Biochemist: This site on arsenate reductase is mostly loops and a stretch of helix, with many polar groups and few hydrophobic side chains. How does a binder compete with water for such a surface? The candidate is an 88-residue minibinder.

Target sequence: MSKKIIYFLCTGNSCRSQMAEGFGKHYLSDEWEVYSAGMEAHGLNPNAVKAMNEVGIDISDQTSDLIHIDLLNNADFVVTLCGDAADKCPLTPAHVKREHWGFDDPAKAEGTKEERWMVFQRVRDEIGARIKKFAETGE

Starting binder: MEKSFEERLKEIAKEAKEKGYTAKAKGWINSEGEPGLLIIFKKPDGKIDVEAIELLGIEIDAEELEEILKENPNATLEELYELLKKYQ

Structural biologist: It presents three β-strands that mix nonpolar contacts with hydrogen bonds and salt bridges. All the structures and outcomes here are computed predictions, untested by experiment. Each mutant is compared with the template, meaning the best design so far.

Biochemist: If the binder carries Val50→Asp, does binding get stronger?

Structural biologist: No, it is predicted to weaken greatly. Val50, on the binder's third strand, rests against the target's Val49 and Lys50. The mutant has no reliable pose. Despite the nearby lysine, stripping water from a carboxylate here probably costs too much.

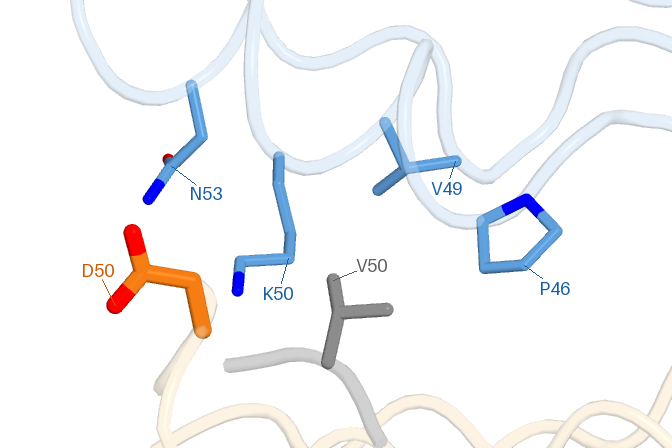
Val50→Asp, with the old side chain gray, the new one orange, and target residues Pro46, Val49, Lys50 and Asn53 blue. Each close-up shows one of several predicted models, with close polar atoms joined by dashes; the description keeps to bonds found in a majority of the models.

Biochemist: After Ile48→Asn, does binding go down?

Structural biologist: Yes, predicted binding drops. Ile48, on the same strand, lies against the target's Asn53 and Asp58, and with asparagine the binder's placement becomes uncertain. Even polar neighbours may be better served by a nonpolar surface.

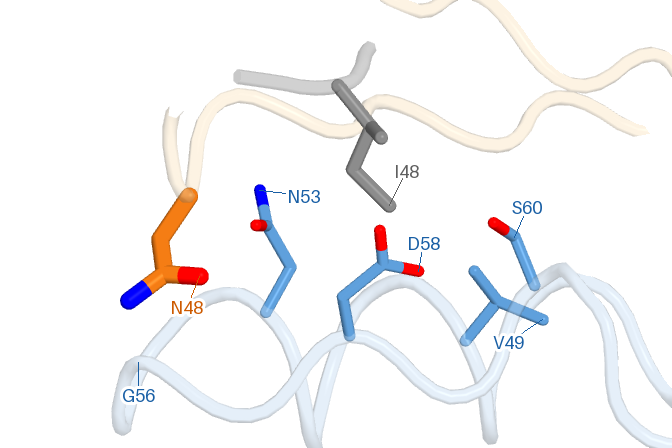
Ile48→Asn, overlaid on the template's pose, near target Asn53 and Asp58.

Biochemist: Is Lys26→Glu with Ile48→Leu better, worse or a tie?

Structural biologist: Far worse, as modelled, with no dependable complex. Lys26, on the first strand, donates hydrogen bonds to the backbone of target Ser60 and Gln62, which glutamate cannot do. Leucine also reshapes the surface facing target Asn53 and Asp58, so the effects are not separated.

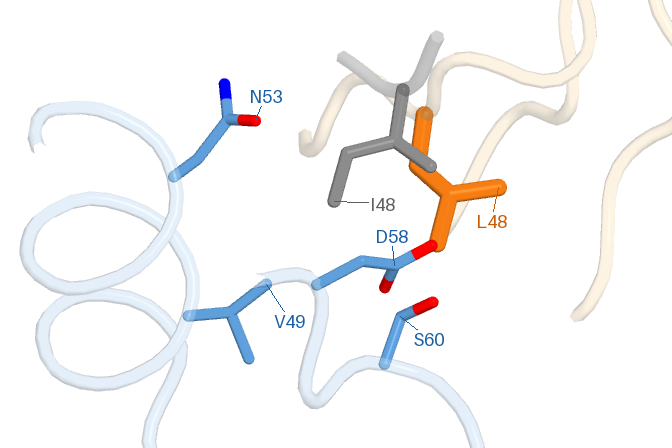
Ile48→Leu, overlaid on the template's pose, near target Asn53 and Asp58.

Biochemist: Should Trp28→Gln with Ser31→Val go into affinity maturation?

Structural biologist: No, the pair is predicted to undermine binding severely. The first strand's Trp28 covers target Gly43, Asn45 and Pro46, while Ser31, in a binder loop, only grazes target Ala107 and Lys108. No convincing pose emerges. Losing the broad ring is a plausible cause, though both residues change together.

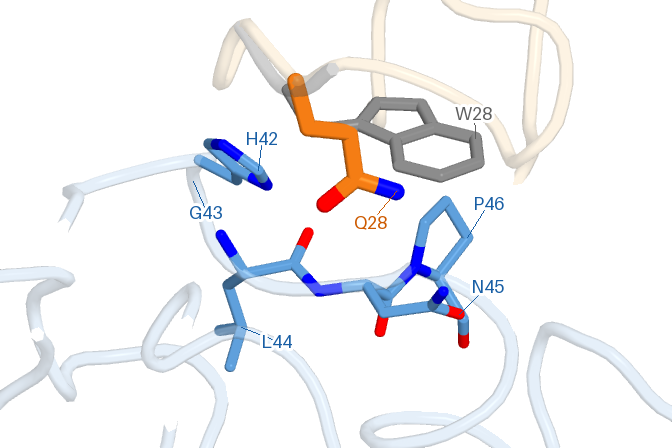
Trp28→Gln, overlaid on the template's pose, near target Gly43, Asn45 and Pro46.

Biochemist: Is Val50→Thr expected to increase affinity?

Structural biologist: No, a decrease is expected, and the pose is uncertain. Threonine keeps valine's branched shape but swaps a methyl for a hydroxyl. That suggests the contact with target Val49 and Lys50 depends on being nonpolar.

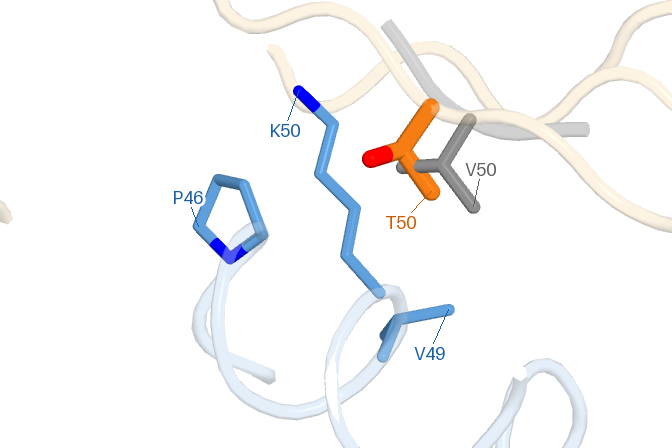
Val50→Thr beside target Pro46, Val49 and Lys50.

Biochemist: Would Lys26→Val with Val50→Ser strengthen binding?

Structural biologist: No, computed binding weakens sharply, leaving no trustworthy pose. Valine cannot replace lysine's hydrogen bonds to the target backbone, and serine offers little hydrophobic surface to target Val49. Either loss could contribute.

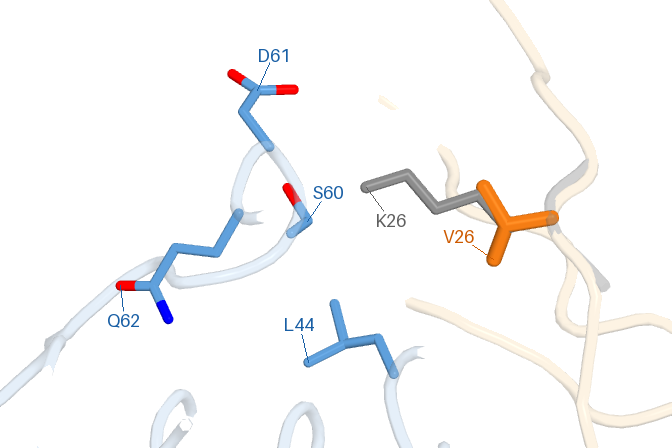
Lys26→Val, overlaid on the template's pose, near target Ser60 and Gln62.

Biochemist: Does binding fall after Ala52→Pro?

Structural biologist: Yes, it is predicted to fall. Ala52, on the third strand, touches target Pro46. Proline removes a backbone NH and restricts the strand's geometry, but without a reliable mutant pose, the contacts do not explain the result.

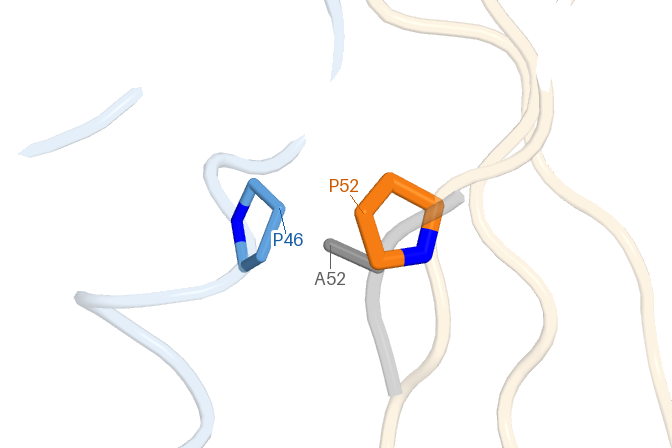
Ala52→Pro beside target Pro46.

Biochemist: How would you tag Ile40→Tyr: better, worse or tie?

Structural biologist: Much worse, by prediction. Ile40, on the second strand, sits against target Ser60. The mutant cannot be placed with confidence, perhaps because a long aromatic ring does not fit where isoleucine does.

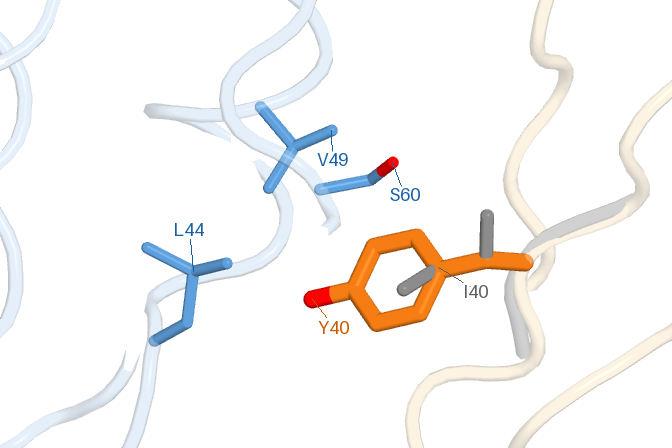
Ile40→Tyr, overlaid on the template's pose, near target Leu44, Val49 and Ser60.

Biochemist: Does Trp28→Val belong in a maturation round?

Structural biologist: No, it greatly undermines predicted binding and leaves the pose unresolved. Here Trp28 changes alone. Valine is hydrophobic too, so the indole's broad face across target Gly43, Asn45 and Pro46 appears to be what matters.

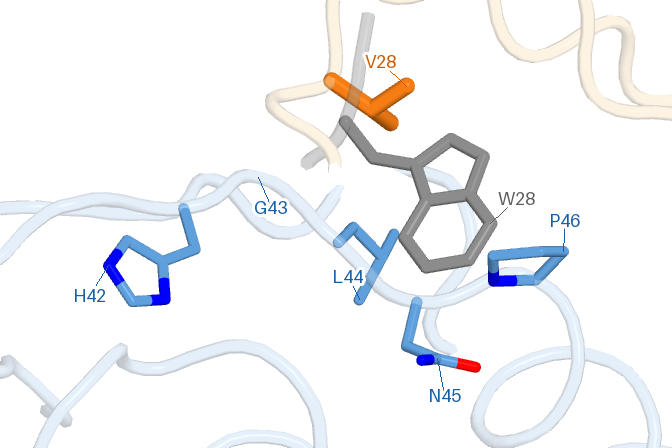
Trp28→Val beside target Gly43, Asn45 and Pro46.

Biochemist: Should we expect higher affinity from Lys26→Tyr?

Structural biologist: No, a large decrease is expected, with no settled pose. Tyrosine can donate a hydrogen bond, but its rigid, neutral side chain probably cannot mimic a flexible ammonium group reaching the carbonyls of target Ser60 and Gln62.

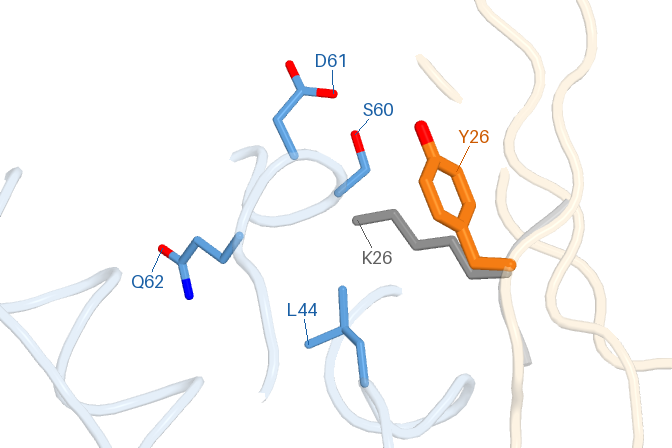
Lys26→Tyr, overlaid on the template's pose, near target Ser60 and Gln62.

Biochemist: With Lys26→Asp, would the binder hold more tightly?

Structural biologist: No, modelled binding is far weaker, and the placement is unreliable. Aspartate cannot donate lysine's hydrogen bonds, and its charge is probably unwelcome near those carbonyls and target Asp61.

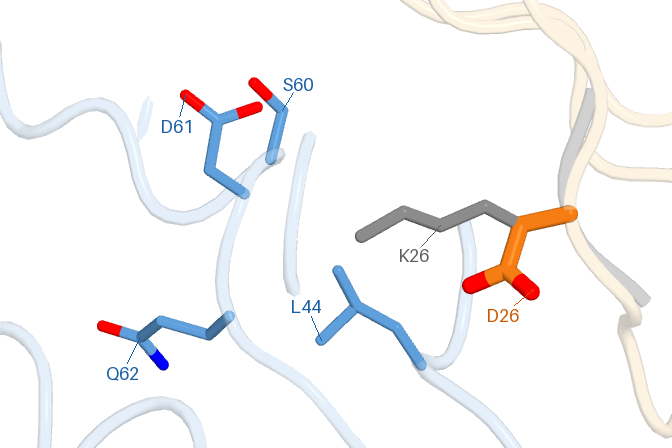
Lys26→Asp, overlaid on the template's pose, near target Ser60, Asp61 and Gln62.

Biochemist: After Ile29→Arg with Leu38→Trp, does binding go down?

Structural biologist: Yes, the prediction goes down. The first strand's Ile29 touches target His42 and pairs with its backbone, while the second strand's Leu38 meets target Leu44 and Pro46. The mutant lacks a credible pose. Arginine might disturb the pairing, or tryptophan might crowd the loop.

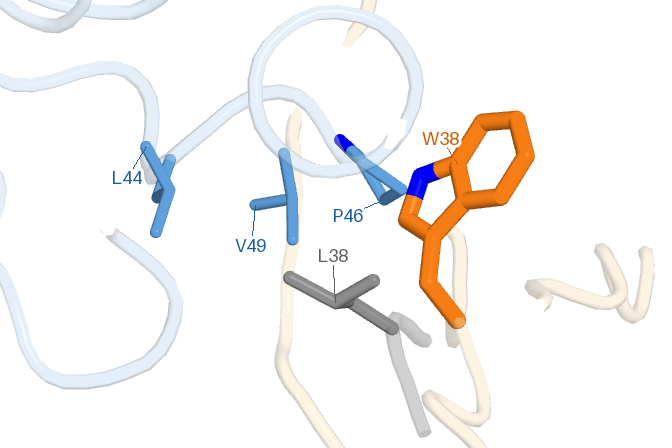
Leu38→Trp beside target Leu44, Pro46 and Val49.

Biochemist: Better, worse or tie for Gly27→Trp?

Structural biologist: Far better, as predicted, and this mutant replaces the starting design as the template. Gly27, on the first strand, hardly reaches target Gly43 and Leu44. Tryptophan lies against target His42 and Gly43. Since the target's glycine has no side chain, it probably leaves flat backbone available for the ring to cover.

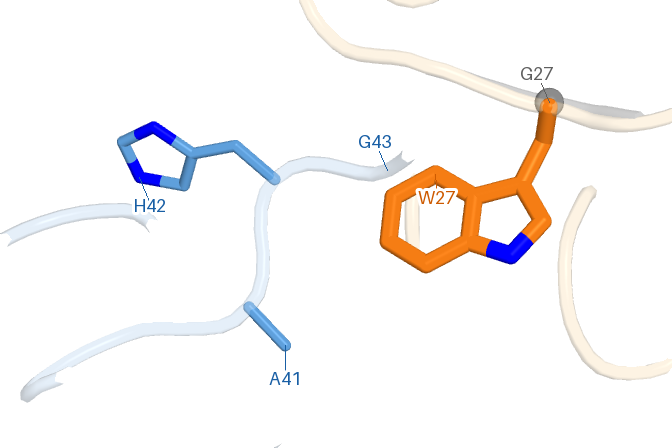
Gly27→Trp beside target Ala41, His42 and Gly43.

Biochemist: Should Ile48→His go forward into maturation?

Structural biologist: No, it lowers predicted binding. Like isoleucine in this template, histidine touches target Asn53 and Asp58 and makes a backbone hydrogen bond with that asparagine. The contacts do not explain the loss, though greater polarity would fit the Ile48→Asn result too.

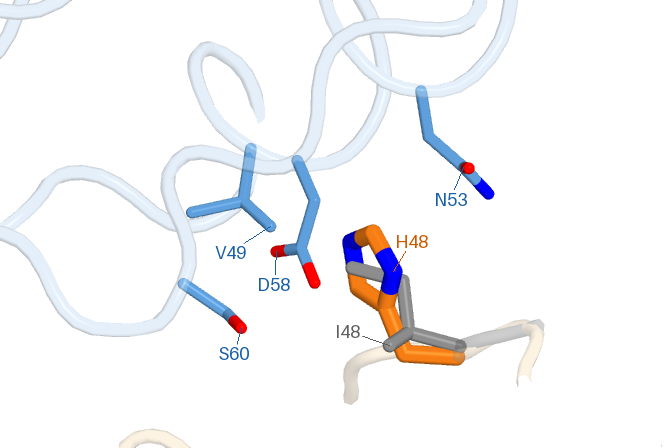
Ile48→His beside target Asn53 and Asp58.

Biochemist: Is Lys42→Arg with Ala52→Pro expected to raise affinity?

Structural biologist: Yes, an increase is expected, and both enter the template. On the second strand, Arg42 keeps lysine's salt bridge to target Asp58, though not its hydrogen bond to Ser60 in this model. Pro52 meets target Pro46 as alanine does, and the binder's Trp27 gains a backbone-to-backbone hydrogen bond with target Leu44. Neither mutation can take sole credit. Proline alone is unfavorable in the starting design, so its effect may depend on context, or arginine may outweigh it.

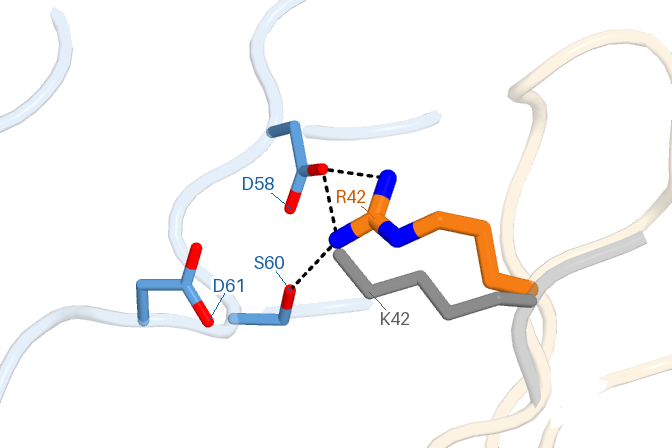
Lys42→Arg beside target Asp58, Ser60 and Asp61.

Biochemist: If the binder carries Ile48→Asp and Val50→Trp, is binding stronger?

Structural biologist: No, it is predicted to be much weaker, with no dependable pose. Aspartate would put negative charge where isoleucine touches target Asp58, and tryptophan may be too bulky against the target helix at Val49 and Lys50. Their shares of the loss are unknown.

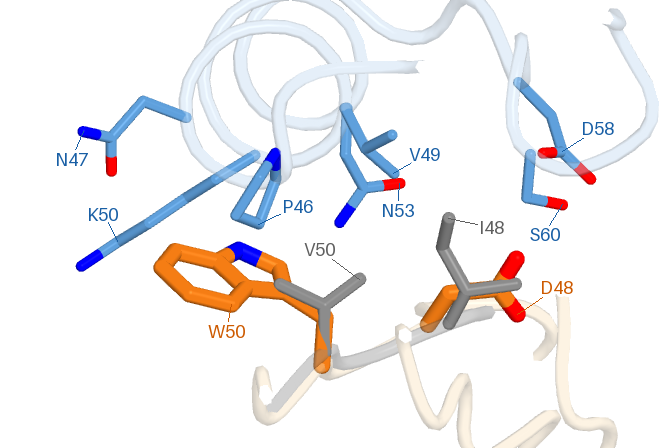
Val50→Trp and Ile48→Asp beside target Val49, Lys50, Asn53 and Asp58.

Biochemist: Does binding drop after Leu38→Val?

Structural biologist: No, predicted binding rises, and Val38 joins the template. It keeps leucine's contact with target Pro46 but gives up Leu44. Elsewhere, binder Lys24 gains a salt bridge with target Asp61, while binder Ile48 loses touch with target Asp58. A smaller residue well suited to β-strands may let the sheet settle more comfortably.

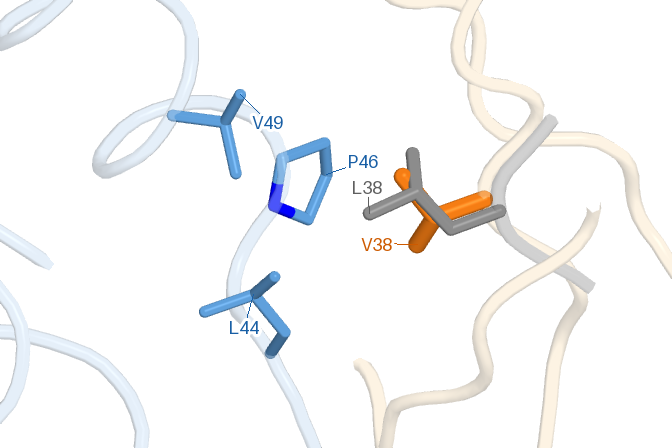
Leu38→Val beside target Leu44, Pro46 and Val49.

Biochemist: Which tag fits Ile48→Leu alone: better, worse or tie?

Structural biologist: About a tie in the predictions, so the template keeps isoleucine. Leucine preserves the interactions with target Asn53 and reaches Asp58. Binder Lys24 adds a hydrogen bond to target Ser60, and binder Ile40 touches target Val49, without clear benefit. This tolerance points toward Lys26→Glu as the problem in the earlier pair, although the template differs.

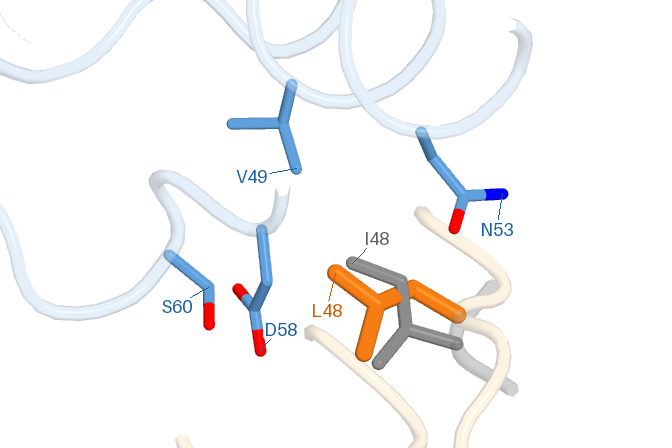
Ile48→Leu beside target Asn53 and Asp58.

Biochemist: Should maturation include Ile40→Thr?

Structural biologist: No, computed binding suffers badly. Threonine still touches target Ser60, so the contacts alone do not explain it. Taken with tyrosine, the result suggests this position needs a nonpolar side chain of about isoleucine's size.

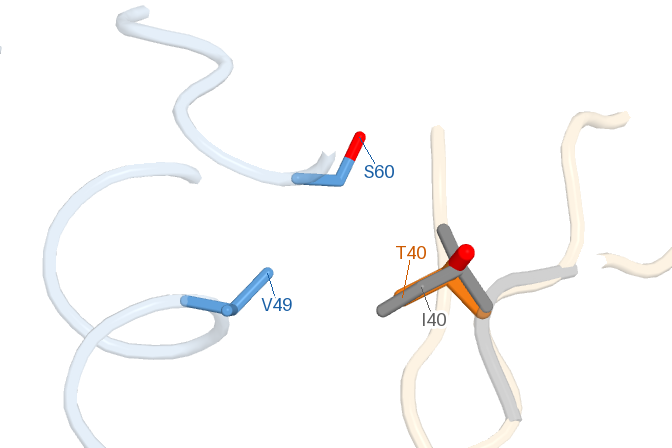
Ile40→Thr beside target Val49 and Ser60.

Biochemist: Which design comes out best overall?

Structural biologist: The one carrying Gly27→Trp, Leu38→Val, Lys42→Arg and Ala52→Pro. Its predicted binding is far better than the starting design's, and its interface is modelled with confidence.

Final binder: MEKSFEERLKEIAKEAKEKGYTAKAKWWINSEGEPGLVIIFRKPDGKIDVEPIELLGIEIDAEELEEILKENPNATLEELYELLKKYQ

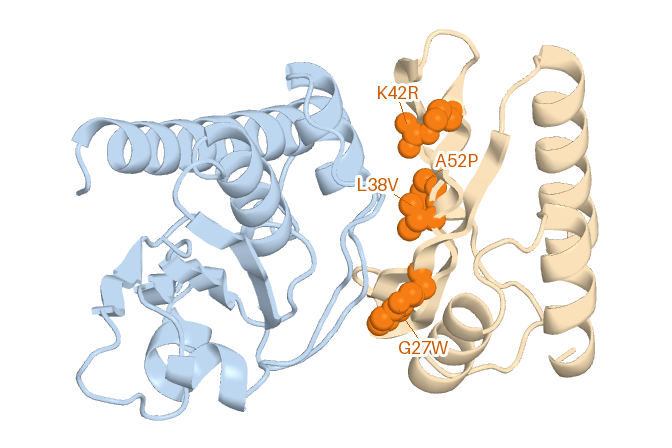
The final complex, with the target pale blue, the binder pale orange and the side chains that differ from the start as orange spheres.

Biochemist: What does this target want from a binder?

Structural biologist: The predictions favor a strand that pairs with the target's loop and covers it with large aromatic rings. Binder Trp27 and Ile29 bond backbone to backbone with target Leu44 and His42, while Trp27 and Trp28 spread over the target's His42, Gly43, Asn45 and Pro46.

They also favor positive side chains facing the target's acidic loop. In the final model, binder Lys26 reaches the backbone of target Ser60 and Gln62, Arg42 engages target Asp58 and Ser60, and Lys24 pairs with target Asp61.

Across the other strands, moderately sized nonpolar residues fare best: binder Val38 against target Pro46, Ile40 against Ser60, Val50 against Pro46 and Val49, and isoleucine or leucine at 48 against Asn53. Binder Pro52 also meets target Pro46, but its own benefit is unproven. The predictions argue against replacing the binder's Lys26, shrinking Trp28, putting a bulky ring at 40, or placing polar side chains at 40, 48 or 50, even where the target residue opposite is polar.